# Antibody variants against a bacterial DUF1413 protein

The target is a bacterial DUF1413 domain-containing protein, possibly represented here by a single domain. Its modelled binding site spans a helix, neighboring strands and loops, mixing hydrophobic and charged side chains.

Target sequence: MPVIKISLTEEEYQELESLANSEKMSIQDFIRYKMLSKKNPSIFTPEEAVDRALKKFKRGDEPFTLPDIYGDDWIRLNPRMTGVFGKRFFNHIKTIEKIEYVGMSSDNRRATYKIV

The binder is an antibody Fv, with residues numbered sequentially along its heavy chain (HC) and light chain (LC).

Starting sequence: VH: QVQLVQSGAEVKKPGASVKVSCKASGYTFTGHYIHWVRQAPGQGLEWMGYIDPNNGRTSYHQNFKDRVTMTRDTSISTAYMELSRLRSDDTAVYYCARADVVRRVPTGLGIWGQGTTVTVSS VL: DIVMSQSPSSLSASVGDRVTITCKSSQSLSYNGLFDEFLAWYQQKPGKSPKLLIYWASTRASGVPDRFSGSGSGTDFTLTISSLQPEDFATYYCQQVFSGWTFGQGTKLEIK

A model of the two together, with the target as the first chain:
């Protein structure tokens, strides 16, 4: 995997850090997100994912993943950003009381969740 | 206040089955997974699996999947673990434990039953 | 199956000593750095049920004295008791809660 190095002023670093934190990302993920996944559909937000999950699933249902939440819409997310969006959603559910992390899927590729 | 109380000690012969109960109190039974963990004499802890009491779904460790059955009865807030085709090396203390959750993320096994001794001998 | 390896298997120490116990996992307990470290530590005294001490590698469970601390990430984790007390005689277990909830083999702490 290629790696690039860039030098930043302290002011540039702090600005990028602030922007990345507002999106619940590392600086590296934030740069990748902005430069490589331009025009992601607006439906890929933690809040929209929660809304879809609550409409689609009930307490007692089998644990589900973000692809299960989005169905056919999932392919519209840039594949390079699925991990970043997964982390944003994981961090978001910690701040709400309706969805709980259960564990990794059987292939250890995806986080699973349930309605509480 | 929150507690898990297990059934009493069992003595079994090889080839038999044992069913251990675990009664929960002081919390909403269907809100937390129940795990089963055993400990052979002088040995460490061995994770056996868990059950989601809300829907009865289970996940078993590979070493037990052919012999273990975990069930529950939500009307009496009780989980069960049944181990079949017992061998002498199944002699152990069997614990139930509740998985704790903080901010909707599992932490570990925060509440434990007192343990049930199962002795398998001829 | 994620294998958890503890060391040492046993140790002896005196009241007031600083004690360190290590736990290594066969794979990272942090999926690509996206999730918390899914490791717990337990204390078990003879004849008693285990007690949760530390979760998410470094977060102390409620009621656990602050002399107990956890650290580490990825595959390498450490439980430290900063000033050993007589009541700390026990066996200590790590457990991964990432996938399959397996335990380490345990570390028996004996007080001289």

All structures and effects described here come from a structure prediction model, with no measurements of binding. Each variant is built on, and compared with, the best design so far, called the template.

## The heavy-chain salt bridges

What happens when HC p.Arg57Tyr replaces a CDR-H2 arginine that lies against target Glu62 and forms a salt bridge with it?

Prediction: The calculation disfavors this variant. The model cannot place the tyrosine reliably, but a neutral ring cannot form a salt bridge, and here probably nothing makes up for that loss.

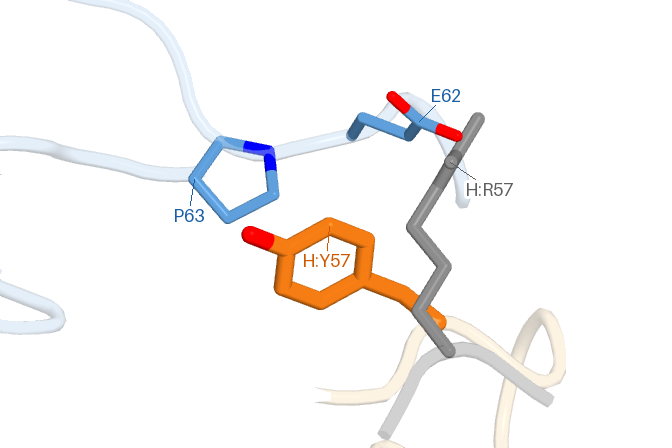
HC p.Arg57Tyr is shown with the old side chain in gray, the new one in orange, and target Glu62 and Pro63 in blue. Dashes in these pictures mark polar contacts in a single prediction; some don't hold up in repeat predictions, and the text doesn't count them.

HC Arg104, in CDR-H3, contacts target Ile99, Glu100 and Val116, with a salt bridge to Glu100 and a backbone hydrogen bond to target Tyr101. How does HC p.Arg104Tyr fare?

Prediction: It is predicted to bind far worse. Its geometry is uncertain, though tyrosine presumably cannot reproduce arginine's combination of flexible reach and positive charge.

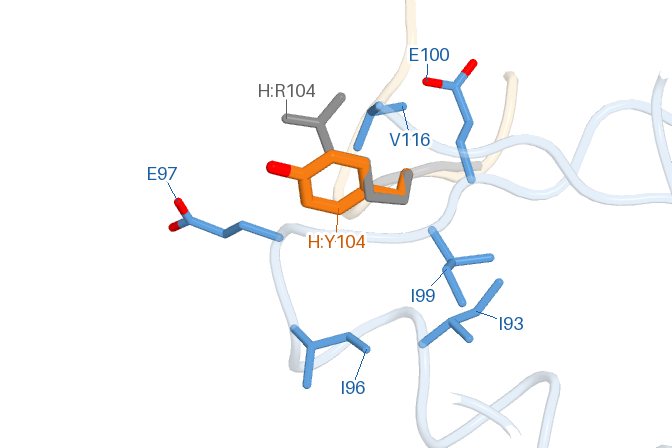
HC p.Arg104Tyr is shown with target Glu97, Ile99, Glu100 and Val116.

## The CDR-H2 edge and the light-chain aromatics

HC Asn54 only grazes target Arg59 and Gly60. What does HC p.Asn54Ser do?

Prediction: The mutation is predicted to be neutral, and the template stays unchanged. Serine makes no lasting contact, and HC Thr30 loses its hydrogen bond to target Arg59. The asparagine apparently contributes little.

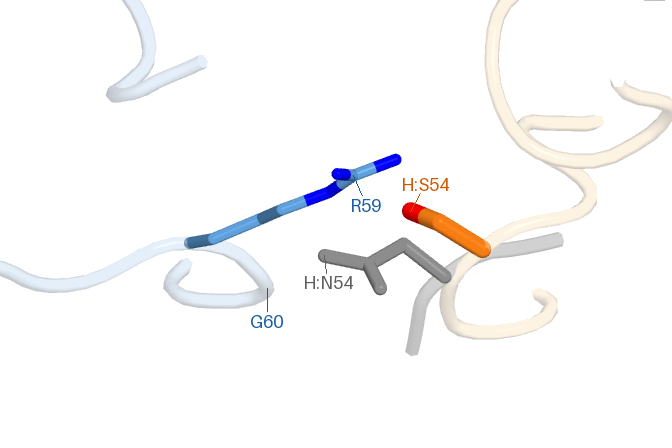
HC p.Asn54Ser appears beside target Arg59 and Gly60.

LC Phe38, in CDR-L1, rests against the rings of target Phe90 and Tyr101. What follows from adding a hydroxyl with LC p.Phe38Tyr?

Prediction: This is predicted to weaken binding greatly. No dependable structure emerges, but the hydroxyl may crowd the aromatic cluster or become buried without a hydrogen-bond partner.

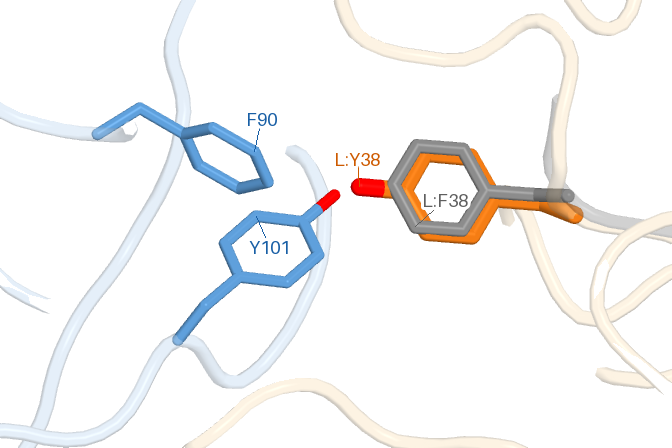
LC p.Phe38Tyr is drawn with target Phe90 and Tyr101.

What about LC p.Phe98Leu, which replaces a CDR-L3 ring lying against target Met104?

Prediction: The variant is predicted to bind worse. Leucine's placement is unclear. Although still hydrophobic, it may offer methionine a poorer surface than the broad face of a ring.

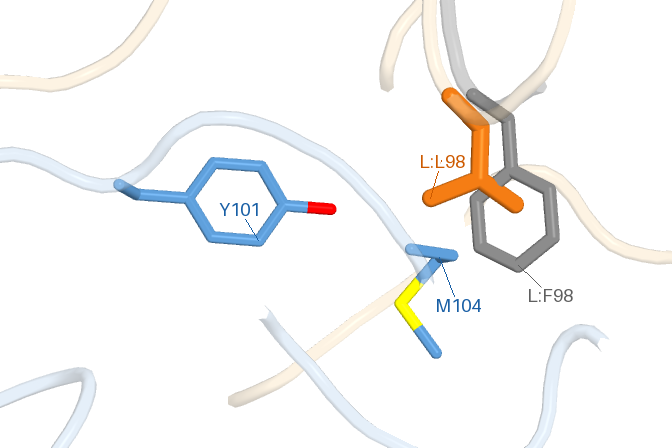
LC p.Phe98Leu is shown with target Tyr101 and Met104.

How does HC p.Asn54Lys compare with the asparagine that brushes target Arg59 and Gly60?

Prediction: Lysine is predicted to impair binding. Its contacts cannot be assigned, but repulsion from target Arg59 would explain why it is penalized where uncharged serine is tolerated.

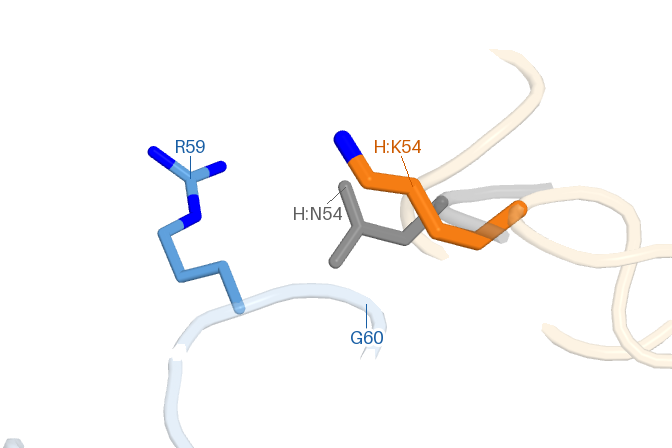
HC p.Asn54Lys appears beside target Arg59 and Gly60.

And how does HC p.Asn54Val compare with that asparagine and its faint contact with target Arg59 and Gly60?

Prediction: Valine is predicted to strengthen binding greatly, and this variant becomes the template. The new side chain settles against target Arg59. Arginine has a hydrocarbon stem beneath its charged tip, which plausibly suits a compact hydrophobic neighbor better than polar serine or positive lysine.

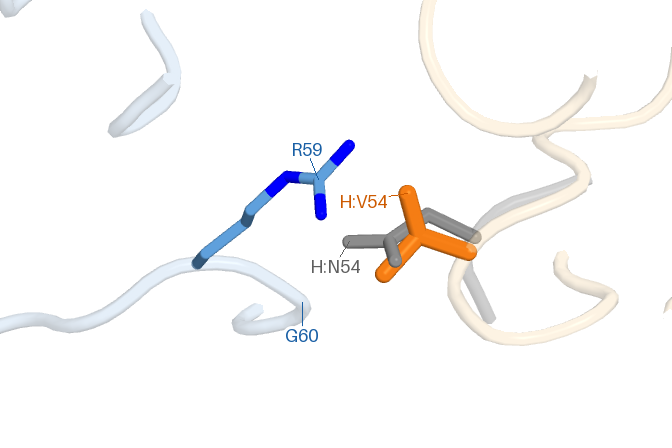
HC p.Asn54Val appears beside target Arg59 and Gly60.

## CDR-L1 and CDR-H3 along the target helix

LC Phe35 has no consistent contact with the target. What is the effect of LC p.Phe35Asp?

Prediction: The mutation is predicted to be beneficial and joins the template. Aspartate makes no consistent contact either, so direct contacts do not explain the gain. Longer-range attraction to the lysines of the target helix is one possibility.

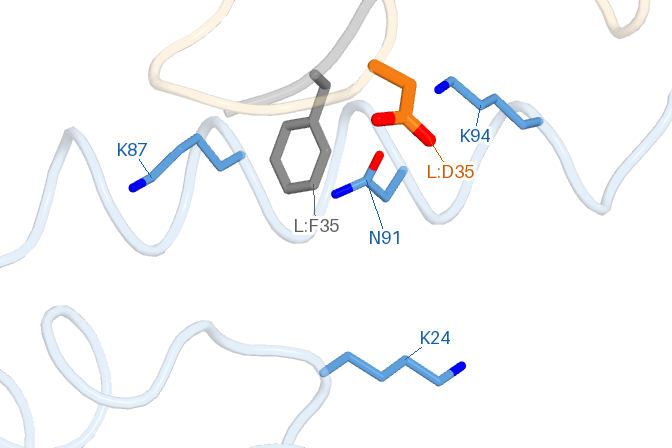
LC p.Phe35Asp is drawn with target Lys24, Lys87, Asn91 and Lys94.

In this template, HC Arg103 touches target Lys94 despite their like charges, LC Gln27 hydrogen-bonds to target Asn108, and LC Phe38 meets target Tyr101. What comes of HC p.Arg103Glu/LC p.Gln27Lys/LC p.Phe38Gln?

Prediction: The combination is strongly disfavored by the calculation, and its arrangement is unresolved. Glutamate could in principle complement target Lys94, but losing the LC ring or hydrogen bond may outweigh that. The individual effects cannot be separated.

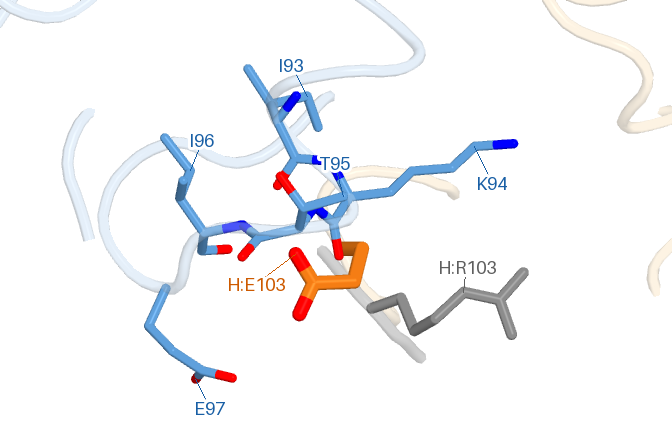
HC p.Arg103Glu is overlaid on the earlier design's pose, with target Ile93, Lys94 and Glu97.

What if LC p.Phe38Pro alone removes the ring that touches target Tyr101?

Prediction: Proline is predicted to be deleterious. It keeps no stable contact with the target, although LC Asp35 now reaches target Lys87. Lost aromatic packing is the likely cost, and proline may also reshape the loop.

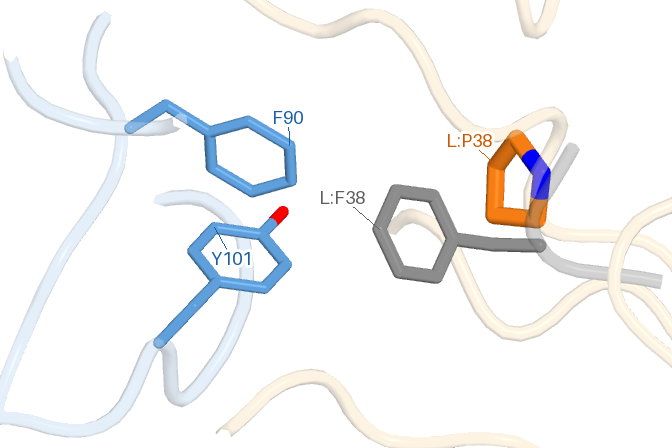
LC p.Phe38Pro is drawn with target Phe90 and Tyr101.

HC Val105 nestles against target Phe90 and Lys94. How does the longer side chain of HC p.Val105Leu fare?

Prediction: It is predicted to weaken binding. Leucine keeps both partners and adds target Tyr101. Elsewhere, HC Val54, HC Arg104 and LC Tyr31 gain contact with target Gly60, Lys94 and Gly86, respectively. However, HC Tyr33 leaves target Val102, HC Arg103 leaves target Lys94, and HC Arg57 loses its salt bridge to target Glu62. The extra bulk seems to shift the interface, so a local gain carries distant costs.

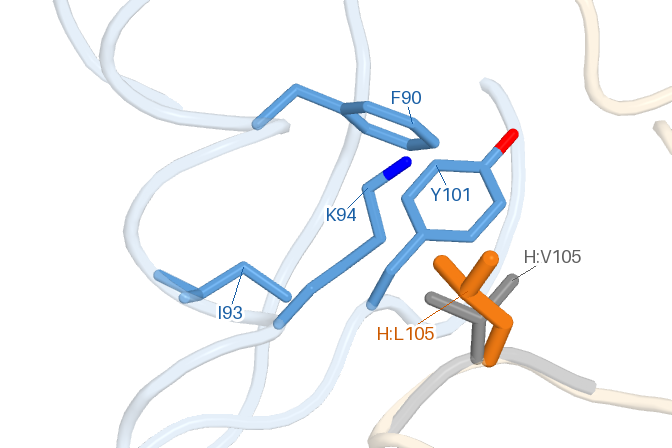
HC p.Val105Leu is shown with target Phe90, Ile93, Lys94 and Tyr101.

## The flanking loops and the CDR-H3 center

HC Gly31 skims target Arg59, HC Arg57 pairs with target Glu62, and LC Tyr31 lies against target Met104 and Ala111. What does HC p.Gly31Asp/HC p.Arg57Asn/LC p.Tyr31Asp do?

Prediction: Together the mutations are predicted to improve binding, and all three enter the template. HC Asp31 forms a salt bridge with target Arg59, while HC Asn57 scarcely reaches target Glu62. LC Asp31 retains contact with target Met104, and LC Asp35 now meets target Phe90 and Asn91. The new salt bridge may offset the lost one, but no single mutation can be credited.

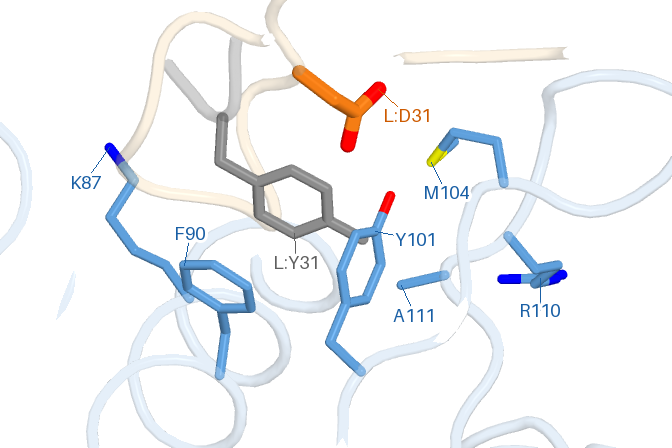
LC p.Tyr31Asp is drawn with target Lys87, Met104, Arg110 and Ala111.

What happens when HC p.Val105Trp replaces the valine adjoining target Phe90 and Lys94?

Prediction: This variant is predicted to bind far worse. The model finds no trustworthy placement for it. Taken with the leucine result, this suggests a tight space in which the penalty grows with side-chain size.

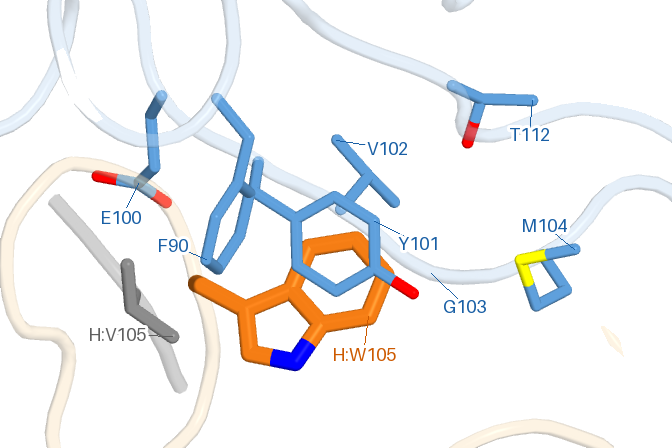
HC p.Val105Trp is overlaid on the earlier design's pose, with target Phe90, Tyr101 and Met104.

HC Arg104 now forms salt bridges with target Glu97 and Glu100, touches target Ile99, and keeps its backbone bond to target Tyr101. What is the effect of HC p.Arg104Ile?

Prediction: Isoleucine is predicted to be highly deleterious. Its contacts are uncertain, but like tyrosine it is uncharged, which suggests that hydrophobic surface cannot replace charge pairing at this acidic patch.

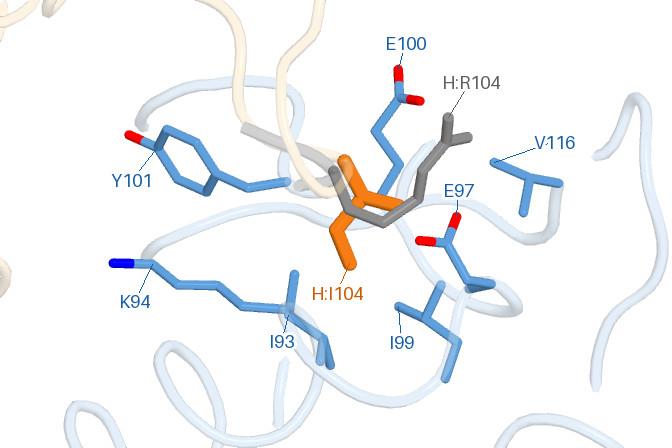
HC p.Arg104Ile is overlaid on the earlier design's pose, with target Glu97, Ile99, Glu100 and Tyr101.

HC Tyr50 lightly touches target Val102, HC Asn55 lies against target Gly60 and hydrogen-bonds to its backbone, and LC Phe38 contacts target Phe90 and Tyr101. How does HC p.Tyr50Val/HC p.Asn55Tyr/LC p.Phe38Ile fare?

Prediction: The calculation strongly disfavors it and yields no reliable contacts. Losing the hydrogen bond or the LC ring could each contribute, though none of the three mutations is isolated.

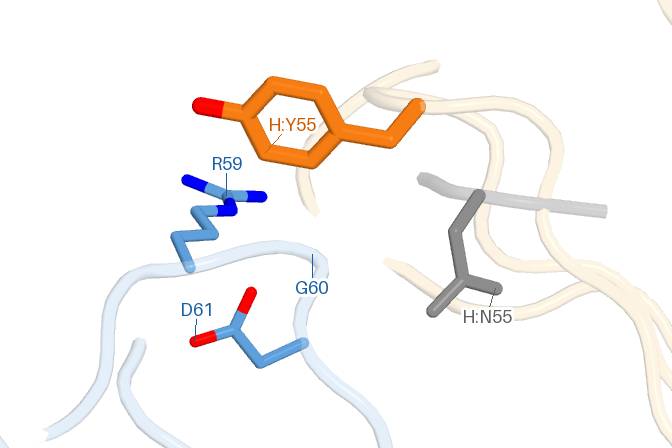
HC p.Asn55Tyr is shown with target Arg59, Gly60 and Asp61.

## The interface as a whole

The best design carries HC p.Gly31Asp/p.Asn54Val/p.Arg57Asn and LC p.Tyr31Asp/p.Phe35Asp. It is predicted to bind far better than the starting design, and its interface is modelled with confidence.

Final sequence: VH: QVQLVQSGAEVKKPGASVKVSCKASGYTFTDHYIHWVRQAPGQGLEWMGYIDPVNGNTSYHQNFKDRVTMTRDTSISTAYMELSRLRSDDTAVYYCARADVVRRVPTGLGIWGQGTTVTVSS VL: DIVMSQSPSSLSASVGDRVTITCKSSQSLSDNGLDDEFLAWYQQKPGKSPKLLIYWASTRASGVPDRFSGSGSGTDFTLTISSLQPEDFATYYCQQVFSGWTFGQGTKLEIK

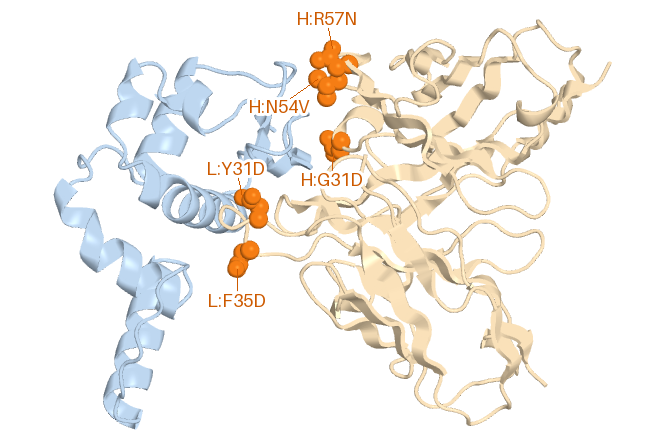
The final complex shows the target in pale blue and the binder in pale orange, with side chains that differ from the start as orange spheres.

At the center, the predictions favor arginine at HC 104 for target Glu97 and Glu100, and compact valine at HC 105 for target Phe90 and Lys94. They favor phenylalanine both at LC 38, against target Phe90 and Tyr101, and at LC 98, against target Met104.

At the edges, they favor a small hydrophobic residue at HC 54 beside target Arg59, and aspartate at LC 35 near the helix. Aspartates at HC 31 and LC 31 are supported only as a set with HC Asn57, which also suggests that the salt bridge to target Glu62 can be traded for other contacts.

The changes to avoid, by these predictions, are removing the charge at HC 104, enlarging HC 105, putting a positive charge at HC 54 or tyrosine at HC 57, and replacing LC Phe38 or Phe98, even with a chemically similar residue.